Interviewer: What is the target, and where does the binder sit?

Designer: It is a bacterial DUF3828 domain-containing protein, and the sequence may cover just one domain. The site consists mostly of loops, with some helical residues, and mixes acidic and hydrophobic side chains. Every structure and outcome here is a prediction, with no binding measurements behind it.

Interviewer: The target sequence is MRYLPAAAIMLVLSGPAFAGPPSDAVRYFYRNIGSETEPDNRDRFTGLARAALDANERVANGGGEACIDFILALDSQDLDQNQIDSSLTLNETVNGPTATVIADFTLFRQPHEVEWSLQQVDGVWKVADIASRTGNWRLSGLRCG

The starting design, a 63-residue minibinder, is DEDDVIRIFRYQGRAPSPEERARYRQRLKAALRRAGMTFQQGLRLFRRHERRRRRRQRRQRRQ

Computed backbone of the complex, before any changes:
Amino acid sequence: MRYLPAAAIMLVLSGPAFAGPPSDAVRYFYRNIGSETEPDNRDRFTGLARAALDANERVANGGGEACIDFILALDSQDLDQNQIDSSLTLNETVNGPTATVIADFTLFRQPHEVEWSLQQVDGVWKVADIASRTGNWRLSGLRCG
Amino acid sequence: DEDDVIRIFRYQGRAPSPEERARYRQRLKAALRRAGMTFQQGLRLFRRHERRRRRRQRRQRRQ
């Protein structure tokens, strides 16, 4: 009996980088710029990020000075959707029920790198923290009140 | 005063130098103060107006 040679078909898939549900959860905020602090989006957040957003909302509603006075996703008070659309890349790393998504983009000729930390809660990827490597800030580290 | 906030937010995208952007940030802060708005309130107002503008532009392109 003769064995036929096994043909190993190596397909080089030249497609877009694999982006899972963690990246989809992050991309929402780059399609909806400035929506991180909107109350209708609060259930997209968990952990320290949710606590920080709740604290910011309490201070703002109480007439105090809001501690979030910039756009978290953009690492900036400055905004241009076209520049985000043309430069944004998301790089996802998943480790069990946690994930990190690194957003890199250029805004007004300045490079920005924003790190999104996510946790899976009841099957849904929620944002647990936001930090800027370029701006040297962390949402959970912002003092509100 | 709300119109000033919207205009300044939109204009920031056209001021590429760091010095020009610093001046626009100060103008935005002043406009927000005059309108009695926080940064987040001004941003929400701007986002609403940009959504309306984009819808009108899409309709005009289609017919």

Each step mutates the incumbent, the best design so far. What happens with leucine in place of Phe39 and glycine in place of Arg47?

Designer: Both sit on the binder's third helix. Phe39 packs against target Asp69, Phe70, Ile71 and Gln77. Arg47 hydrogen-bonds to the target's Ile33 backbone, rests against Gly34 and Ser35, and forms a salt bridge with Glu38. The variant ranks far worse, with no reliable pose. Losing the ring, the charge or both could be responsible.

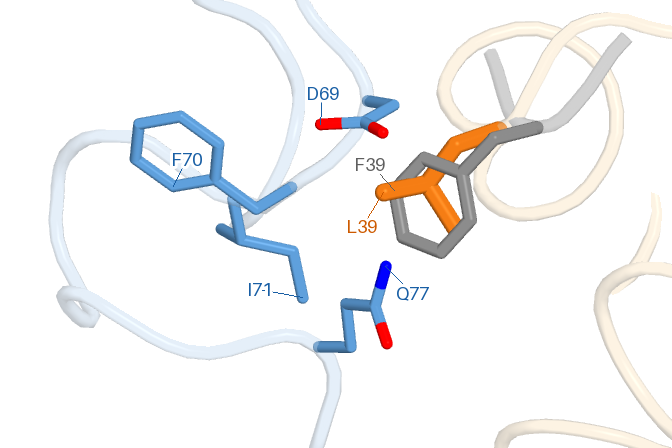
Leucine in place of Phe39 near target Asp69, Phe70, Ile71 and Gln77, with the old side chain gray, the new one orange and target residues blue. The close-ups each come from a single predicted structure, whose polar contacts are dashed; the discussion ignores those that don't recur across predictions.

Interviewer: How about glycine in place of Phe46 and glutamine in place of Arg47?

Designer: Phe46, on the same helix, only grazes target Leu79, while Arg47 holds the Ile33 to Glu38 loop. Predicted affinity decreases, and the binder's position becomes uncertain. Glutamine cannot form the salt bridge, and glycine may loosen the helix.

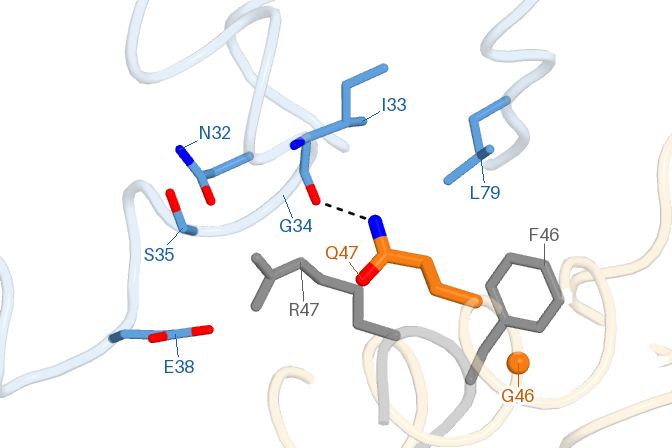
Glutamine in place of Arg47 and glycine in place of Phe46, near target Ile33, Glu38 and Leu79.

Interviewer: And tryptophan in place of Phe39, with serine in place of Gln40?

Designer: Phe39 occupies the target patch around Phe70. Its neighbor Gln40 touches target Thr37 and hydrogen-bonds to the backbone of Ile68 and Phe70. This ranks worse and yields no dependable pose. Tryptophan may be too bulky, or serine too short.

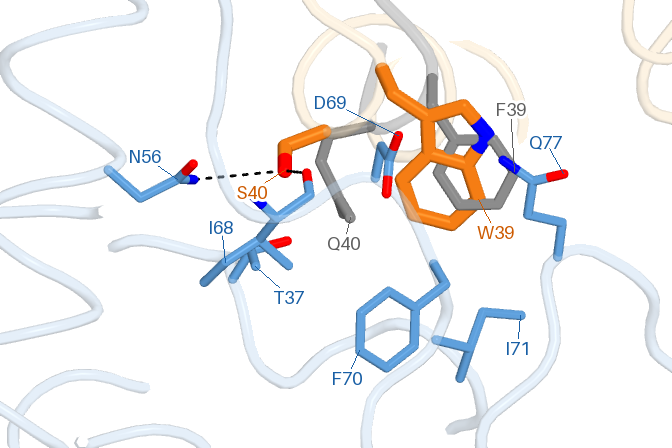
Tryptophan in place of Phe39 and serine in place of Gln40, near target Thr37, Ile68 and Phe70.

Interviewer: What does leucine in place of Gln12 do?

Designer: Gln12, on the first helix, brushes target Gln77, Asp78 and Phe108. The mutation is predicted to be beneficial and joins the incumbent. Leucine lightly touches target Asp78, Leu79 and Phe108, and binder Thr38 now packs against target Ala60. A nonpolar residue may suit those hydrophobic neighbors, though such faint contacts explain little.

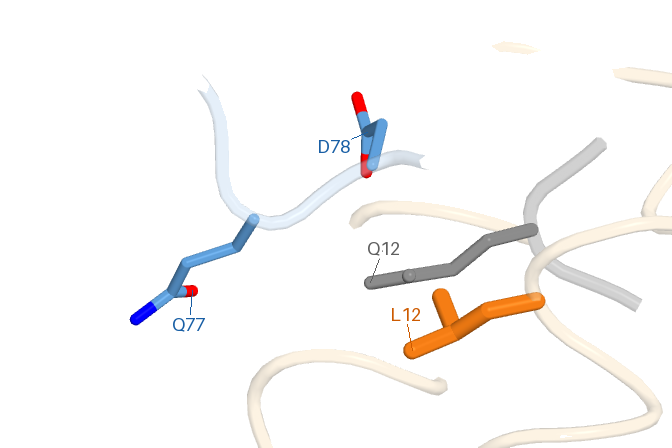
Leucine in place of Gln12, near target Gln77 and Asp78.

Interviewer: What about tyrosine in place of Phe39 and glutamine in place of Arg44?

Designer: Phe39 lies against target Phe70 and Ile71. In the incumbent, third-helix Arg44 hydrogen-bonds to target Thr37, including its backbone, packs against Glu38 and forms a salt bridge with Glu57. Predicted affinity decreases sharply, with no clear placement. The added hydroxyl may not fit, and glutamine gives up the charge.

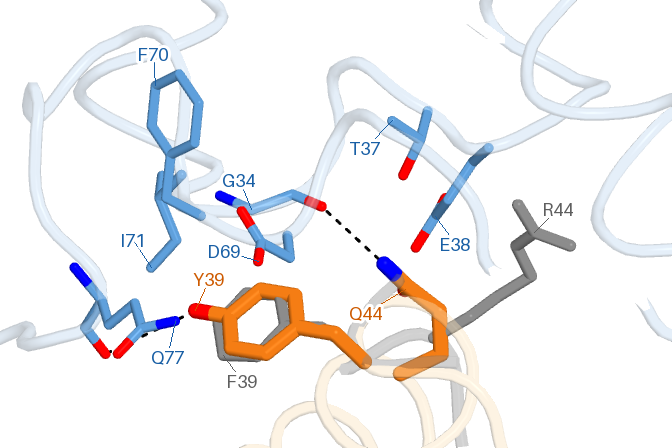
Tyrosine in place of Phe39 and glutamine in place of Arg44, near target Thr37, Glu38 and Phe70.

Interviewer: Take leucine in place of Gln40 and aspartate in place of Gln41.

Designer: Gln40 hydrogen-bonds to target Thr37 and the Ile68 and Phe70 backbone; adjacent Gln41 skims target Ala60 and Asn61. The pair ranks worse. Leu40 packs against target Thr37 and Ile71 without hydrogen bonds, and Asp41 makes no lasting contact. Binder Thr38 also loses target Ala60, Arg44 loses Glu57, and Arg47 loses Ser35. Perhaps position 40 needs a polar group, or the acidic site disfavors aspartate.

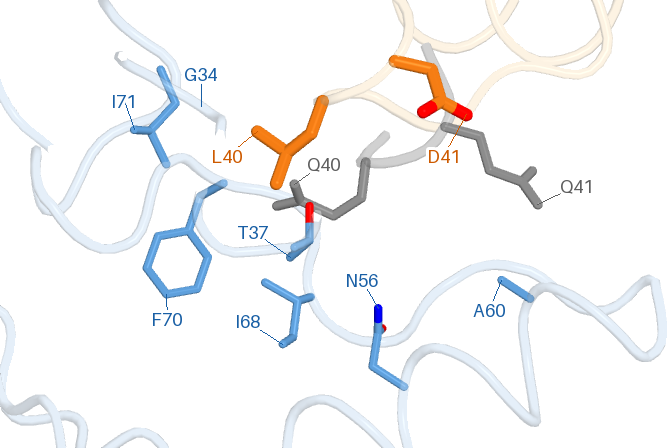
Leucine in place of Gln40 and aspartate in place of Gln41, near target Thr37, Ala60 and Ile71.

Interviewer: And lysine in place of Arg21, with proline in place of Arg47?

Designer: Arg21, on the second helix, pairs with target Asp78 and leans on Phe108, while Arg47 pairs with Glu38. The combination is predicted to be strongly deleterious, and the pose is unresolved. Lysine keeps its charge, so I suspect the helix-breaking proline, though neither is tested alone.

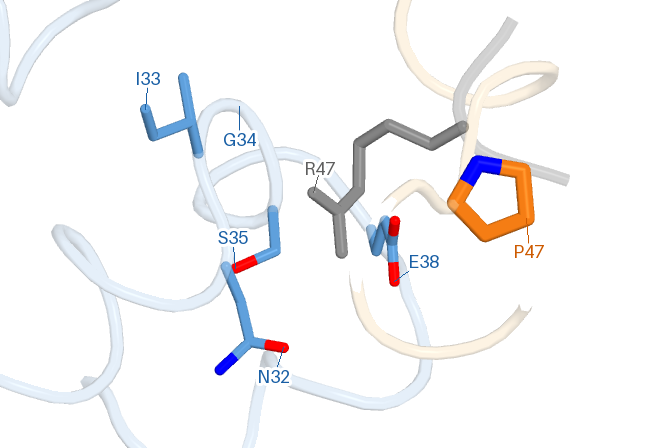
Proline in place of Arg47, near target Ile33, Gly34, Ser35 and Glu38.

Interviewer: How does alanine in place of Phe39 fare with lysine in place of Arg44?

Designer: Phe39 covers the target's Phe70 patch, and Arg44 links Thr37 and Glu57. The design ranks far worse and cannot be placed reliably. Alanine probably leaves a gap, and lysine offers fewer hydrogen-bonding options than arginine.

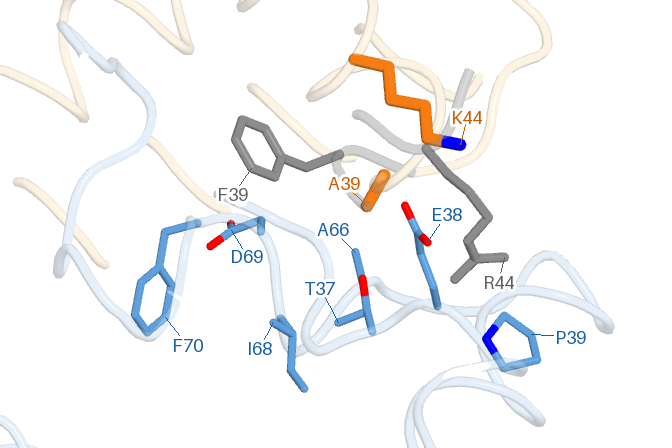
Alanine in place of Phe39 and lysine in place of Arg44, near target Thr37, Glu38 and Phe70.

Interviewer: What about lysine in place of Arg44 and glutamine in place of Arg47?

Designer: These arginines form salt bridges with target Glu57 and Glu38, respectively, and both bond to loop backbone. Predicted affinity decreases, without a trustworthy pose. Arginine's flat guanidinium tip can supply charge and several hydrogen bonds at once, which may matter at either position.

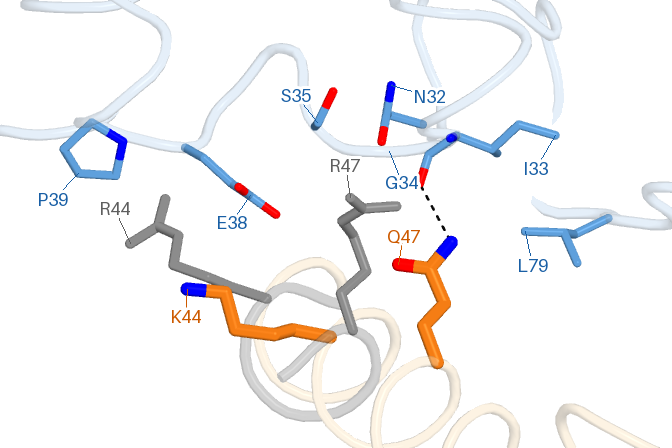
Lysine in place of Arg44 and glutamine in place of Arg47, near target Ile33, Ser35 and Glu38.

Interviewer: Consider phenylalanine in place of Arg21 and serine in place of Arg44.

Designer: Arg21 meets target Asp78 and Phe108; Arg44 meets Thr37, Glu38 and Glu57. The result ranks much worse, with the binding position undetermined. Neither replacement can form a salt bridge, a plausible cost on this acidic surface.

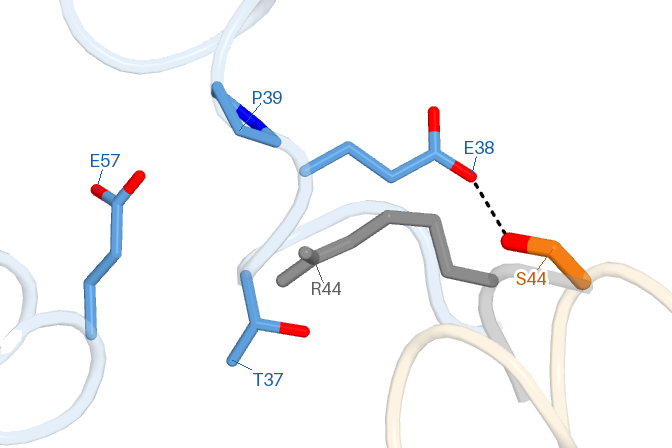
Serine in place of Arg44, near target Thr37, Glu38, Pro39 and Glu57.

Interviewer: And glutamine in place of Leu43, with histidine in place of Arg44?

Designer: Leu43, on the third helix, nestles against target Gly34 and Ile71, beside Arg44's bonds to Thr37 and Glu57. Predicted affinity decreases greatly, and no convincing pose emerges. Glutamine may be too polar there, while histidine is shorter than arginine and mostly uncharged.

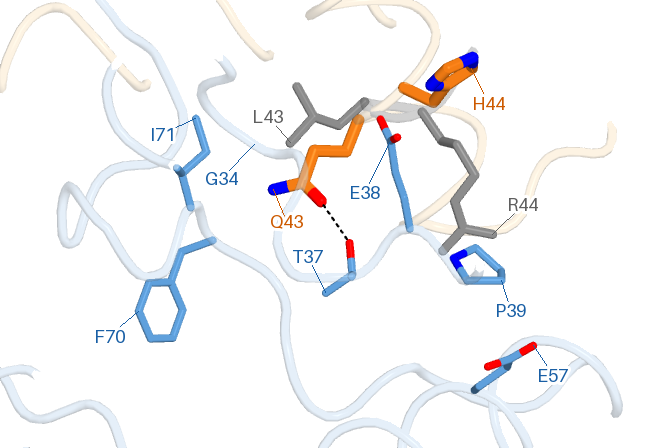
Glutamine in place of Leu43 and histidine in place of Arg44, near target Gly34, Glu57 and Ile71.

Interviewer: What follows from asparagine in place of Phe39 and valine in place of Gln41?

Designer: Phe39 presses on target Phe70 and Ile71, whereas Gln41 hardly reaches Ala60 and Asn61. This ranks far worse, and the pose is unclear. A small polar residue probably cannot reproduce the ring's packing, though valine may contribute.

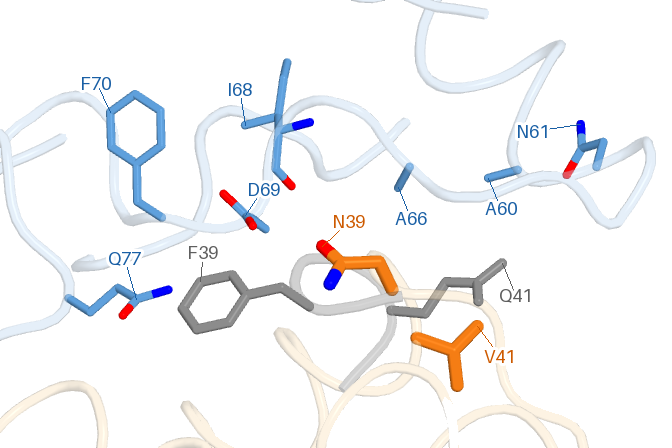
Asparagine in place of Phe39 and valine in place of Gln41, near target Ala60, Asn61 and Phe70.

Interviewer: How about lysine in place of Gly13 and phenylalanine in place of Ala15?

Designer: First-helix Gly13 grazes target Leu79 and Asp80, and Ala15, in the following loop, grazes Phe108. Together the mutations are predicted to be deleterious. Lys13 brushes all those target residues and Phe15 brushes Phe108, so the added bulk brings no firm packing. The contacts don't explain the decline.

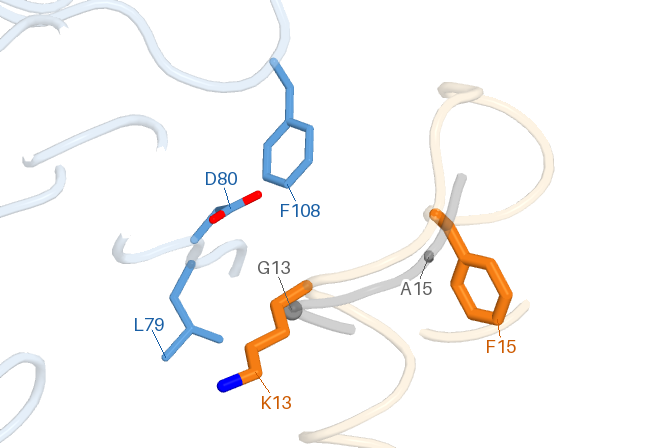
Lysine in place of Gly13 and phenylalanine in place of Ala15, near target Leu79, Asp80 and Phe108.

Interviewer: And aspartate in place of Gln40, with glutamate in place of Arg44?

Designer: Both original residues hydrogen-bond to target Thr37, and Arg44 pairs with Glu57. There is a large decrease in predicted affinity, and no settled pose. The new negative charges are probably repelled by target Glu38 and Glu57.

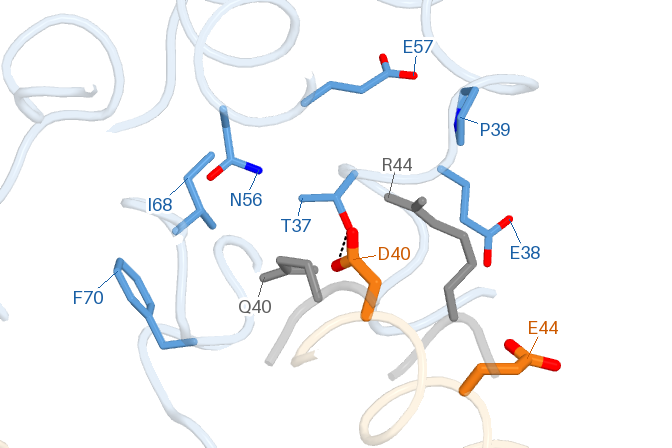
Aspartate in place of Gln40 and glutamate in place of Arg44, near target Thr37, Glu38 and Glu57.

Interviewer: What about alanine in place of both Gly13 and Thr38?

Designer: Gly13 skims target Leu79 and Asp80. Thr38, in the loop before the third helix, packs against target Ala60 and Ala66. This ranks better, so both mutations carry forward. Ala13 now packs against target Leu79, although Ala38 only brushes its partners and Arg44 loses its bond to the Thr37 backbone. Alanine at 13 may steady the helix while adding a small hydrophobic contact, but the mutations aren't separated.

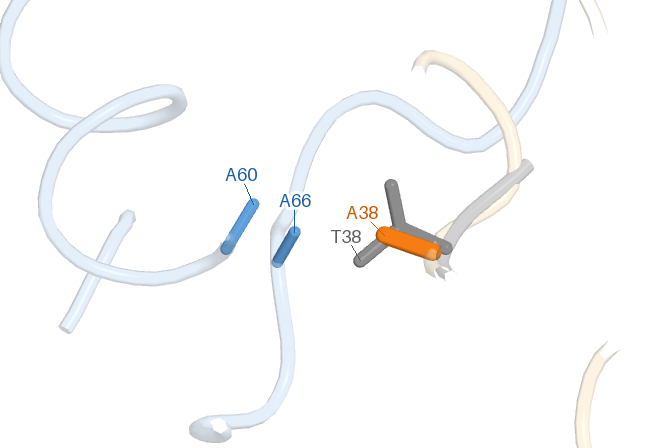
Alanine in place of Thr38, near target Ala60 and Ala66.

Interviewer: Take threonine in place of Gln40 and glutamate in place of Arg61.

Designer: Gln40 bonds to target Thr37 and the Ile68 and Phe70 backbone. Binder Arg61, late in the third helix, has no stable target contact. Predicted affinity increases, making this the incumbent. Thr40 gives up those bonds for one to target Asn56, while still packing against Thr37 and Ile68. Binder Arg44 regains the target's Thr37 backbone and packs against Pro39. Threonine's mix of hydroxyl and methyl may suit this spot, though Glu61, still out of contact, could help indirectly.

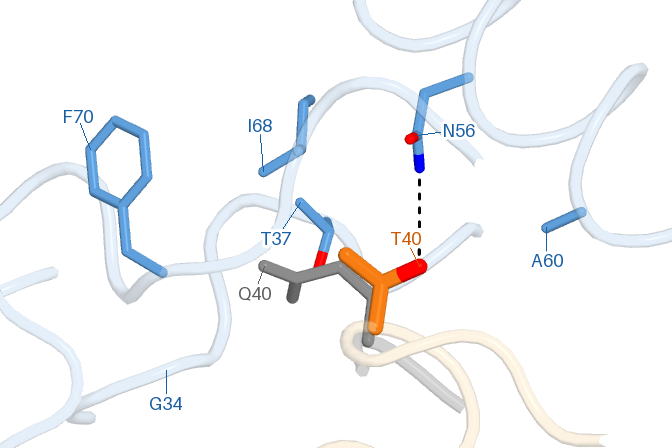
Threonine in place of Gln40, near target Thr37, Asn56 and Ile68.

Interviewer: And serine in place of Asp1, with lysine in place of Arg25?

Designer: Asp1, at the binder's tip, makes no persistent contact. Second-helix Arg25 packs against target Gln77 and pairs with Asp78. The variant ranks better, and both mutations stay. Lys25 keeps those interactions, Ser1 remains out of contact, and Arg21 loses its packing against Asp78 but keeps the salt bridge. The contacts don't account for the gain.

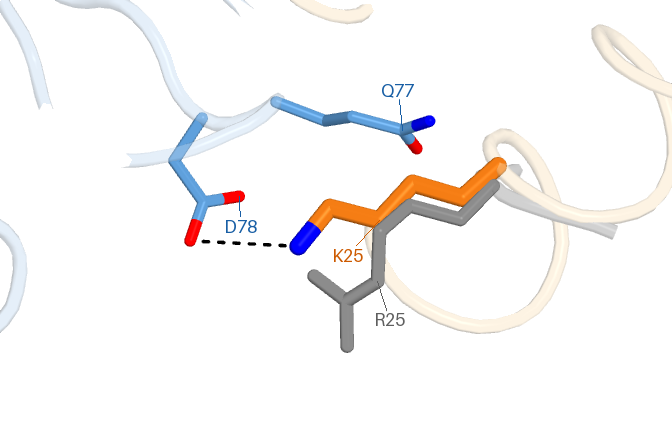
Lysine in place of Arg25, near target Gln77 and Asp78.

Interviewer: Which design is best overall?

Designer: That last incumbent, which ranks far better than the start and has a confidently predicted interface. It carries Ser1, Leu12, Ala13, Lys25, Ala38, Thr40 and Glu61.

Its sequence is SEDDVIRIFRYLARAPSPEERARYKQRLKAALRRAGMAFTQGLRLFRRHERRRRRRQRRQERQ

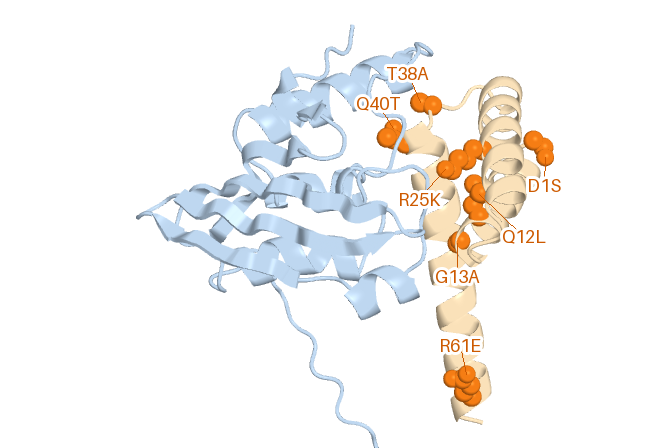
The final complex, with the target pale blue, the binder pale orange and side chains that differ from the start as orange spheres.

Interviewer: So what does this target want from a binder?

Designer: The predictions favor a hydrophobic center flanked by positive charges. Binder Phe39 and Leu43 pack around target Ile71. Arg44 and Arg47 engage target Glu57, Glu38 and nearby backbone, with binder Arg51 also reaching Glu38. Arg21 and Lys25 pair with target Asp78. Polar Thr40 and Gln41 hydrogen-bond to target Asn56 and Asn61, respectively, while nonpolar Leu12 and Ala13 suit the edge near target Leu79.

The predictions disfavor replacing binder Phe39, Arg44 or Arg47, even with similar residues, and adding acids at 40, 41 or 44. They also weigh against glycine or proline within the third helix and extra bulk at 13 and 15. Those mutations all come in pairs, so each individual preference remains an inference.